Nanobody design against the transcriptional regulator MraZ

The target is the transcriptional regulator MraZ from Anaerolineae, possibly a single domain of it.

Target sequence: MTKTMFYGQYTSQIDTNRSITLPGYFLNELAGNIYMIQGFDRNLIIMSENSFTKLYQRVIGLNMADPLVRLLARLLLGNTVLTQLKEADKMQLSERLSDYAELSEENQAVLVGQGDHVEIWSQPNWEKQNLDLQDSVTNANRFASLDLSF

Starting nanobody, numbered sequentially along the chain: QVQLQESGGGLVQAGGSLRLTCALSERTSGNFIMGWFRQPPGKEREFVASLLWNVGITHYTDSVKGRFTISRDNAENTLYLQMNSLKTEDTAVYYCAALVPGPGGGDLGSDYWGQGTQVTVSS

A model of the two together, with the target as the first chain:
Amino acid sequence: MTKTMFYGQYTSQIDTNRSITLPGYFLNELAGNIYMIQGFDRNLIIMSENSFTKLYQRVIGLNMADPLVRLLARLLLGNTVLTQLKEADKMQLSERLSDYAELSEENQAVLVGQGDHVEIWSQPNWEKQNLDLQDSVTNANRFASLDLSF
Amino acid sequence: QVQLQESGGGLVQAGGSLRLTCALSERTSGNFIMGWFRQPPGKEREFVASLLWNVGITHYTDSVKGRFTISRDNAENTLYLQMNSLKTEDTAVYYCAALVPGPGGGDLGSDYWGQGTQVTVSS
């Protein structure tokens, strides 16, 4: 009931201030502090404070004596940026985050709802990701038709 | 070279309190995770508590939750661990750690560790 839920795929232009306009559908769940995280695929992840706290606790709850767990913490959580919306619906990216995710005025940003978070991709990077997923879905559909004798 | 120096350890009776301090030599900017770890006698090093420096979010291992408090003073470039209601099983060498992410582009960052401070809790 009270869980943050983000759905759908949207595009947005990146303006001259490195700002992205969020769709109205996302704004209700991002009214407070917004936590922006570097993803692993040249993408960004944004979360509410509640969702980010759960992610942080989950990662730290792994065995932190393990160097791989500490590496995960450094890569996912250590570059977290705390921000808030401006002008009701705009989120500004730092130069570093824009460079990491290859987000610029030359490309649209793709915003993808993933339940408890939103991913932000450059359009080219999102298209590359979709081509990989399409190959996987094509194989699954082929086998499913062999097994479906209704 | 980044230096972390722990202090504040010592001998204390069960039920007592200690406050550990970790001074960072010069790395005060940027987003990073600070943590306290401990190594009990004859055992492997284990996690105690962490703090995400810029946002203040903390996490504790279950055995210390409610008894230990991690905090920081950004102006003094210092991390603290307040340890209350100490038990004999809290006896260990306590280490301060900084998990510093890289700037990107294949740089994985580094973990930095202090030399440790002894905490001994007697019954």

All structures and outcomes here are computed predictions about the binding interface, and none has been measured.

The first variant, H59S, alters a CDR2 histidine that rests against Gln57 and Ile60 on a target helix. The change is predicted to be affinity-enhancing. Ser59 keeps the contact with Ile60, adds one with target Tyr56 and hydrogen bonds to Gln57. Nearby, binder Ser50 now reaches Ile60, and the backbone of binder Thr58 also bonds to Gln57. The smaller side chain probably lets CDR2 settle closer to the helix. This variant becomes the working design.

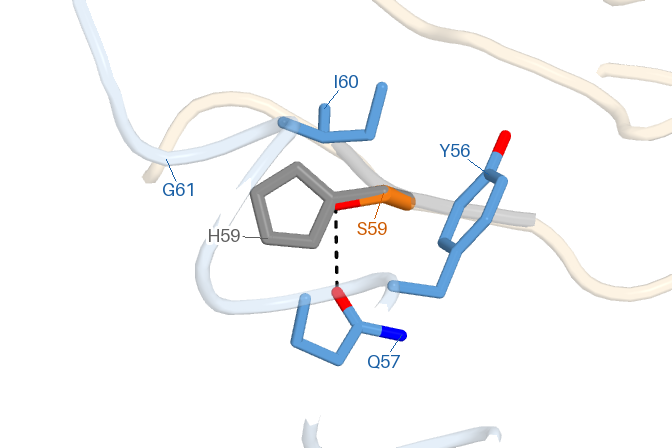
H59S beside target Tyr56, Gln57, Ile60 and Gly61, with the old side chain gray, the new one orange and the target's residues blue. Each close-up shows one of several predicted models, with close polar atoms joined by dashes; the text goes by what most predictions agree on, which may be fewer bonds.

S110K replaces a CDR3 serine that only grazes target Arg74. Predicted binding after S110K is about the same. The lysine also just brushes Arg74, so it probably lies too far toward the edge of the interface for its positive charge to matter much. The working design keeps Ser110.

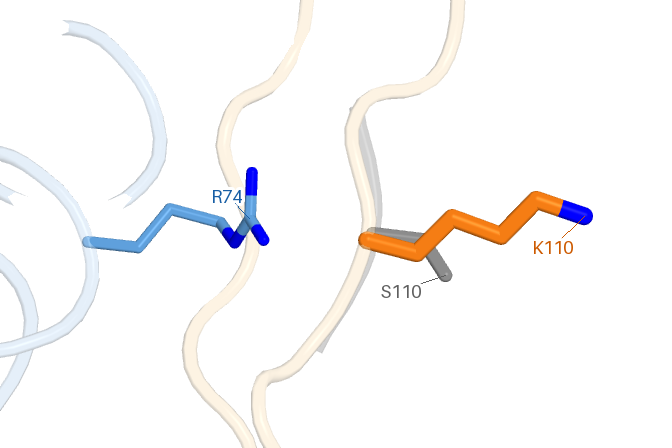
S110K beside target Arg74.

G30S/G102F/G109A replaces three binder glycines. Gly30 in CDR1 has no consistent contact with the target. In CDR3, Gly102 makes a backbone hydrogen bond to target Arg96, and Gly109 lightly touches target Arg74. The model indicates greatly impaired binding, with no reliable placement of the nanobody. Glycine permits tight turns that other residues strain to adopt, so a loop may be distorted, or the phenylalanine may not fit. The three effects cannot be separated, and none of the changes is kept.

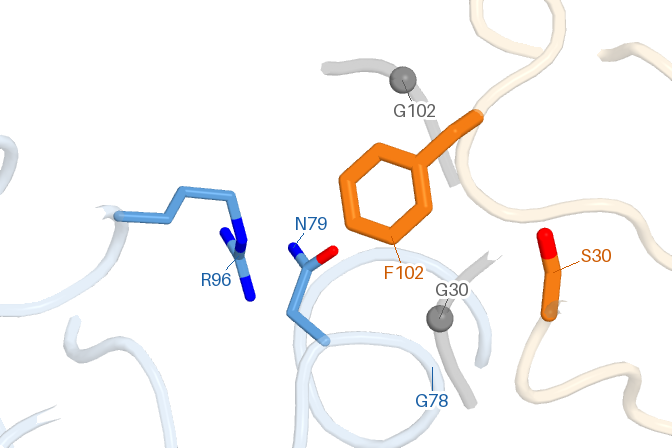
G102F and G30S with target Gly78, Asn79 and Arg96.

P101V changes the CDR3 proline that lies against target Gly78 and Asn79, where a helix gives way to a loop. The prediction marks it as strongly affinity-reducing. No dependable complex emerges, so there are no new contacts to read. Valine is similar in size and also nonpolar, which suggests that the proline's ring shape or its restraint on the backbone is what counts. Pro101 stays.

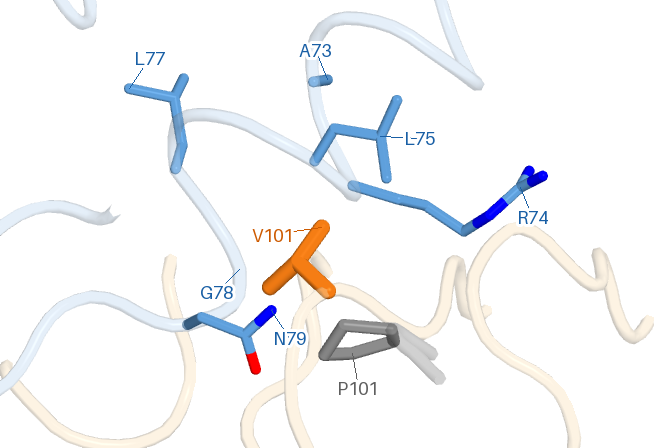
P101V laid onto the earlier design's pose, with target Ala73, Arg74, Leu75, Leu77, Gly78 and Asn79.

P101T puts threonine in place of the same proline, next to target Gly78 and Asn79. Binding after P101T is predicted to be much weaker, again without a trustworthy pose. Threonine resembles valine with a hydroxyl in place of one methyl group. Since polar and nonpolar versions fare alike, loss of the ring is the likelier cause, and the proline is retained.

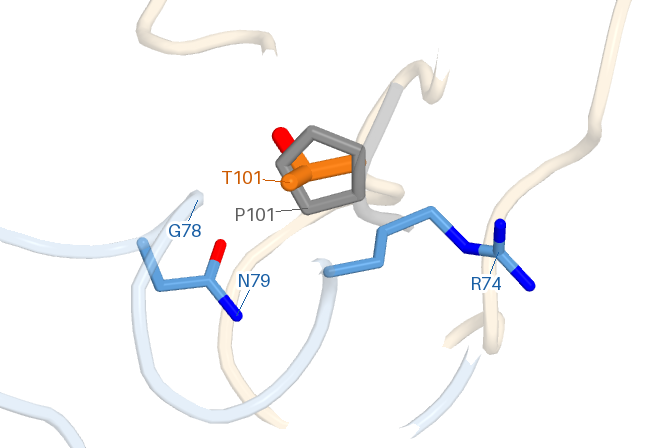
P101T with target Arg74, Gly78 and Asn79.

F32R swaps a CDR1 phenylalanine that has only a glancing contact with target Gly78. Modelled binding to the target is essentially unaltered. Arg32 finds no regular partner, while binder Pro101 loses its contact with target Asn79 and binder Leu108 its contact with target Leu75. These losses appear to be tolerated, and the change is not adopted.

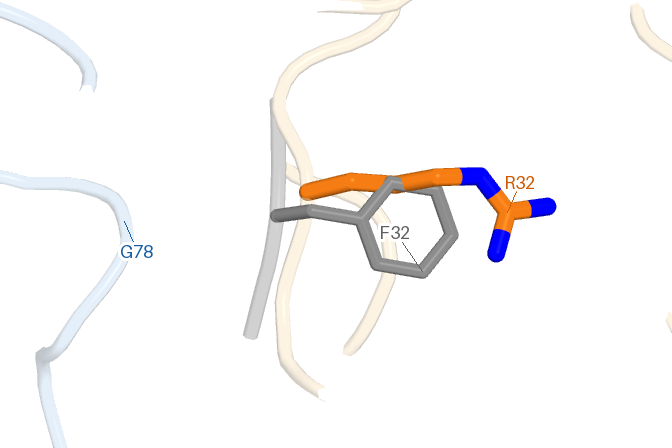
F32R beside target Gly78.

G102K places a lysine at the CDR3 glycine whose backbone bonds to target Arg96. It is predicted to be roughly affinity-neutral. Lys102 makes no lasting contact with the target, and binder Leu108 again slips off target Leu75. The bond to Arg96 therefore seems dispensable, and the flexible lysine may simply point into solvent. The working design keeps Gly102.

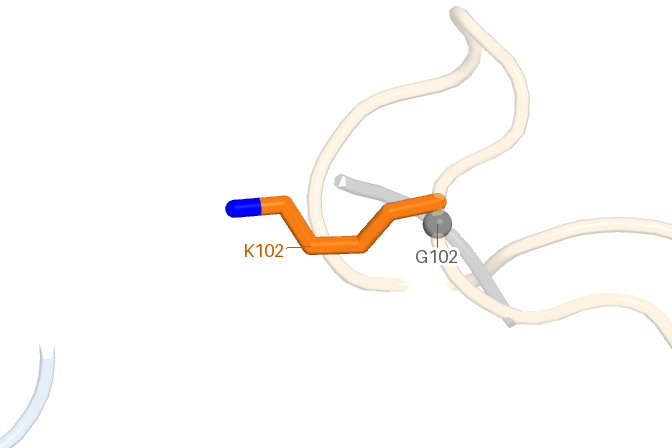
G102K, with no target residue close enough to be drawn.

F32L returns to the CDR1 phenylalanine that skims target Gly78. Computed binding after F32L is about the same. The leucine does not engage the target, and binder Pro101 loses touch with target Asn79. With both a charged and an aliphatic replacement tolerated, position 32 appears to contribute little. Phe32 remains.

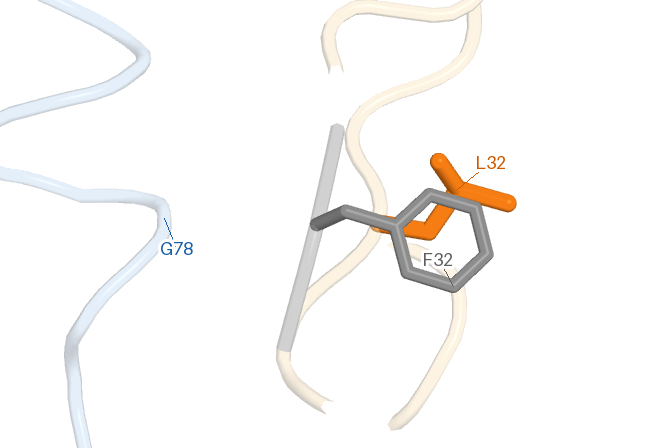
F32L beside target Gly78.

N31D/I57L/G105P changes one residue in each CDR. Binder Asn31 hydrogen bonds to the backbone of target Thr80, binder Ile57 lies against target Phe52 and Tyr56, and binder Gly105 has no stable contact. The model predicts improved binding to the target.

Asp31 gives up the hydrogen bond and only brushes target Gly78 and Thr80. Leu57 keeps both aromatic neighbours, reaches target Thr53 and forms a backbone hydrogen bond to Tyr56, although binder Ser59 no longer rests on that tyrosine. Pro105 makes new contacts with target Arg42 and Tyr100. Leucine may fit the helix surface better, and proline may stiffen CDR3 while adding nonpolar contact, but no single change can be credited. All three enter the working design.

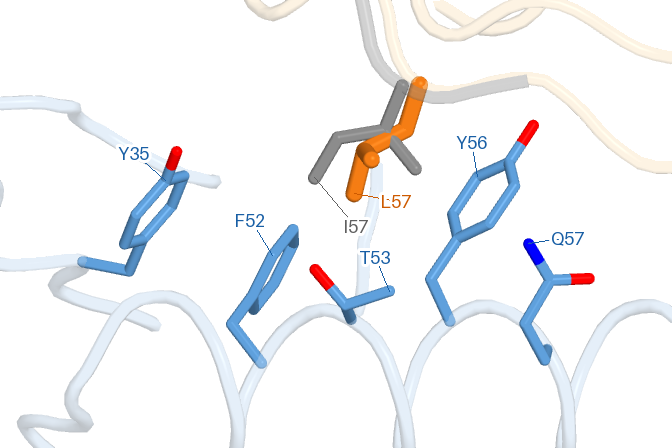
I57L with target Tyr35, Phe52, Thr53, Tyr56 and Gln57.

I33Q/S59T/G109W also spans the three CDRs. Binder Ile33 sits against target Ala73 and Leu77, Ser59 bonds to target Gln57 and touches Ile60, and Gly109 is in marginal contact with target Arg74. The set is predicted to be strongly affinity-reducing, and the model cannot settle on a complex. Glutamine brings a polar group to a nonpolar patch, threonine adds a methyl close to the helix, and tryptophan is far larger than glycine. Any of these could be responsible, and all are dropped.

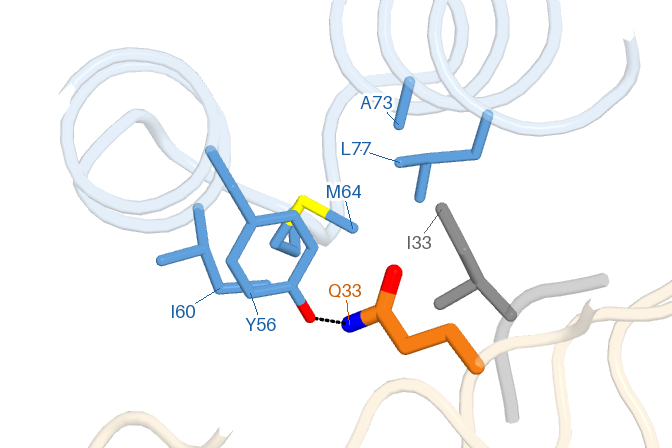
I33Q with target Tyr56, Ile60, Met64, Ala73 and Leu77.

I33R changes only the CDR1 isoleucine that covers target Ala73 and Leu77. Expected binding after I33R is much weaker, with no credible pose. A long, charged side chain is probably hard to bury against these hydrophobic residues, particularly on a helix that already carries Arg70 and Arg74. The same preference for a nonpolar residue could account for the previous variant. Ile33 is kept.

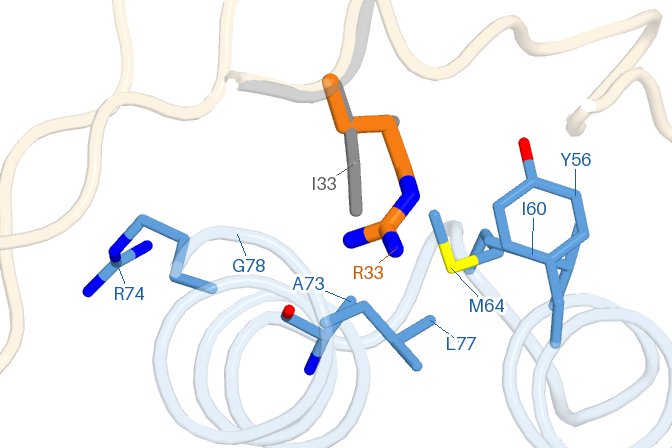
I33R laid onto the earlier design's pose, with target Tyr56, Ile60, Met64, Ala73, Arg74, Leu77 and Gly78.

G102S revisits the CDR3 glycine, which in the current working design just touches target Asn79. The model points to impaired binding. Serine makes the same faint contact, so the contacts do not explain the result. Lysine was tolerated here before N31D/I57L/G105P, so any preference for glycine may depend on the rest of the loop. Gly102 stays.

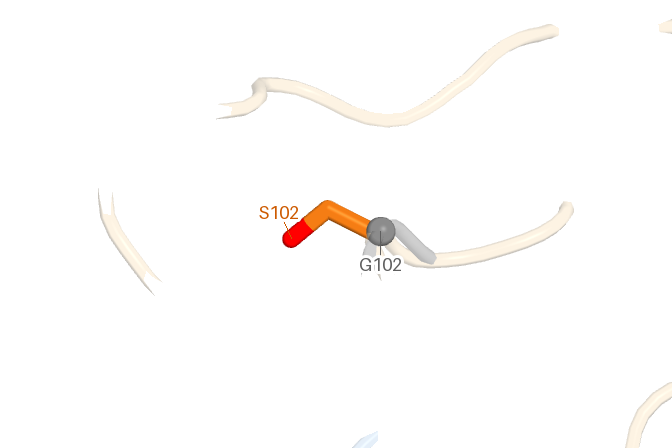
G102S, with no target residue close enough to be drawn.

L52Y enlarges the CDR2 leucine that nestles against target Phe52 and Tyr56. The computed effect is affinity-reducing. Binder Tyr52 keeps both contacts, reaches target Leu77 and hydrogen bonds to its backbone. The added contacts bring no benefit, possibly because the rigid ring crowds the site or its hydroxyl is costly to bury. The working design retains Leu52.

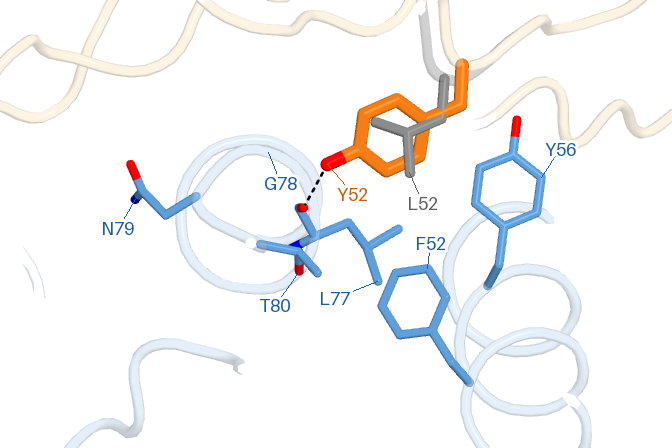
L52Y with target Phe52, Tyr56, Leu77, Gly78, Asn79 and Thr80.

P103V replaces a CDR3 proline that lightly touches target Arg96. Binding after P103V is modelled as weaker. The valine has no persistent contact with the target. Losing so faint a contact explains little, and the proline more plausibly helps by holding the loop in shape. Pro103 remains.

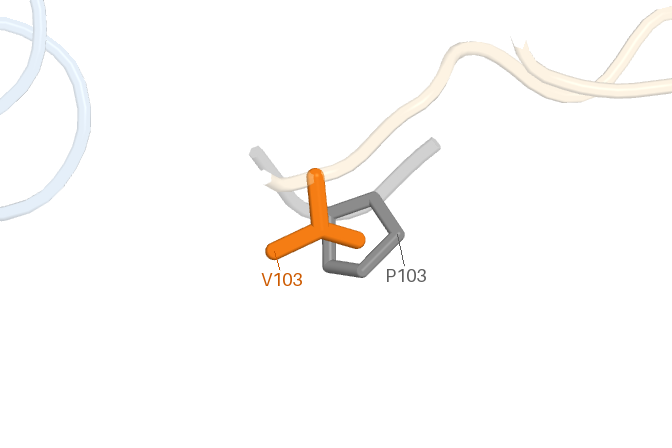
P103V, with no target residue close enough to be drawn.

T58V/L99I/S110K combines a CDR2 change with two in CDR3. The backbone of binder Thr58 bonds to target Gln57, Leu99 lies along target Arg70 and Arg74, and Ser110 grazes Arg74. The prediction is impaired binding to the target.

Val58 loses the hydrogen bond and only skims target Ile60, while Ile99 and Lys110 keep their predecessors' contacts. Elsewhere, binder Phe47 and Ser50 come away from Ile60, and binder Ile33 loses target Ala73 but gains Tyr56. Binder Phe37 picks up target Ala65, and binder Leu52 picks up Leu77. S110K alone was neutral in an earlier design, so T58V or L99I is the likelier source of this rearrangement. None is carried forward.

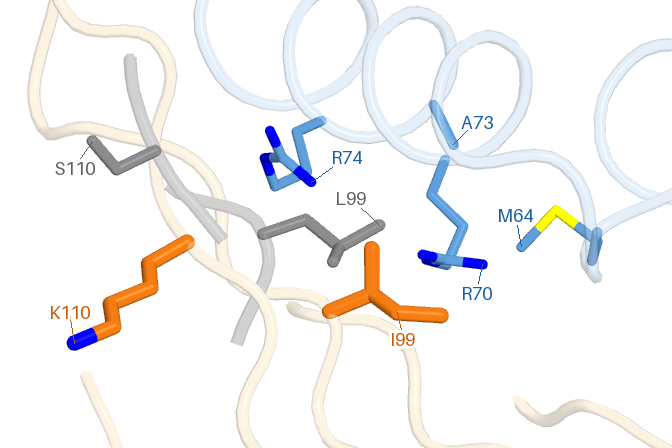
L99I and S110K with target Met64, Arg70, Ala73 and Arg74.

L57G removes the side chain of the CDR2 leucine that covers target Phe52, Thr53 and Tyr56 and bonds to Tyr56 through its backbone. It is predicted to be strongly affinity-reducing, and no convincing complex forms. Glycine would leave the aromatic patch uncovered and loosen the backbone. Both isoleucine and leucine support a pose, so hydrophobic bulk here seems important. Leu57 is kept.

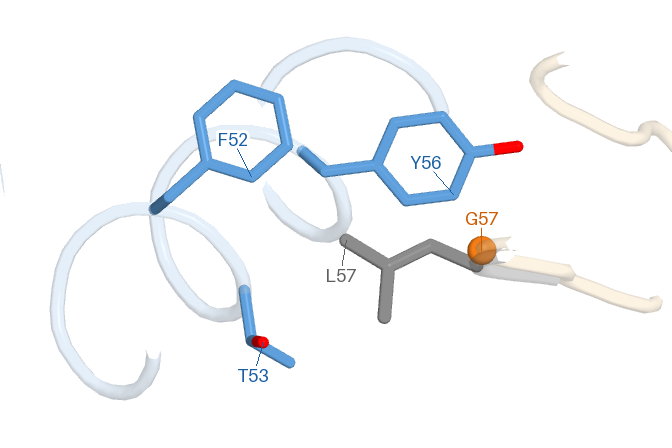
L57G with target Phe52, Thr53 and Tyr56.

D31M/L52W/L108R alters all three CDRs. Binder Asp31 brushes target Gly78 and Thr80, and Leu52 rests on target Phe52 and Tyr56. Leu108 sits against target Leu71 and Leu75, with a backbone hydrogen bond to Arg74. Predicted binding after these changes is much weaker.

The nanobody shifts on the target. Met31 lies against Thr80, Trp52 adds target Tyr35 and Leu77, and Arg108 loses Leu75 while keeping its other contacts. Binder Ile33 loses target Ala73, and binder Phe47 and Ser50 lose target Ile60. Tryptophan may crowd position 52, as suspected for tyrosine, and arginine is a poor match for a leucine patch, but their effects are not isolated. The working design is unchanged.

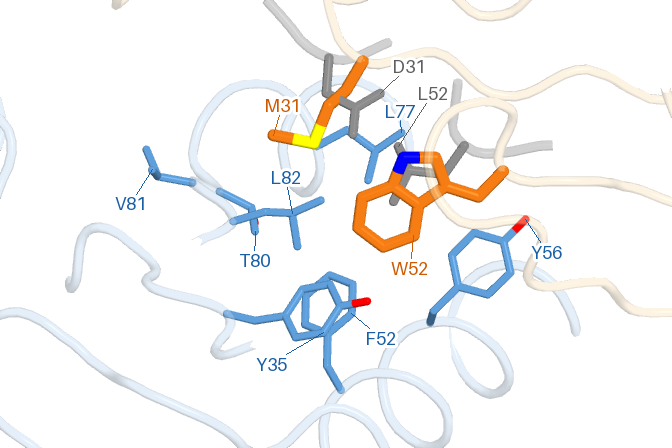
L52W and D31M with target Tyr35, Phe52, Tyr56, Leu77, Thr80, Val81 and Leu82.

The best design overall carries N31D/I57L/H59S/G105P. It is predicted to bind much better than the starting nanobody, with moderate confidence in the modelled interface.

Final sequence: QVQLQESGGGLVQAGGSLRLTCALSERTSGDFIMGWFRQPPGKEREFVASLLWNVGLTSYTDSVKGRFTISRDNAENTLYLQMNSLKTEDTAVYYCAALVPGPGPGDLGSDYWGQGTQVTVSS

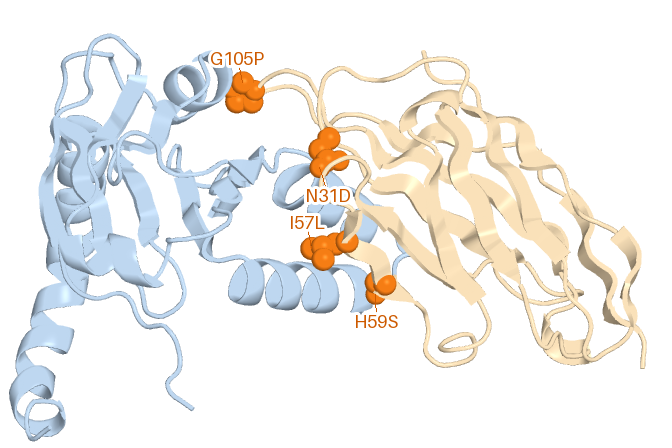
The whole final complex, with the target pale blue, the binder pale orange and side chains that differ from the start as orange spheres.

On the target helix running from Phe52 to Ile60, the predictions favor aliphatic side chains at binder positions 52 and 57, with leucine at both in the best design. They also favor a small serine at 59, which bonds to target Gln57 alongside the backbone of binder Thr58. Binder Ser50 bonds to target Tyr56, and framework Phe37 and Phe47 cover target Met64, though these three are untested.

On the helix from target Arg70 to Gly78, the predictions favor nonpolar Ile33 against Ala73 and Leu77, and Pro101 at the helix end. Binder Leu99 and Leu108 add packing, and the untested Asp111 forms salt bridges with target Arg70 and Arg74. Elsewhere in CDR3, Gly102 and Pro103 are worth keeping, and Pro105 extends the interface to target Arg42 and Tyr100. Binder positions 32 and 110 appear tolerant.

The predictions argue against a charge at binder position 33, a large aromatic ring at 52, glycine at 57, and replacing the prolines at 101 and 103. Extra contacts are not enough on their own, and the favored designs keep CDR2 close against its helix and CDR3 in shape.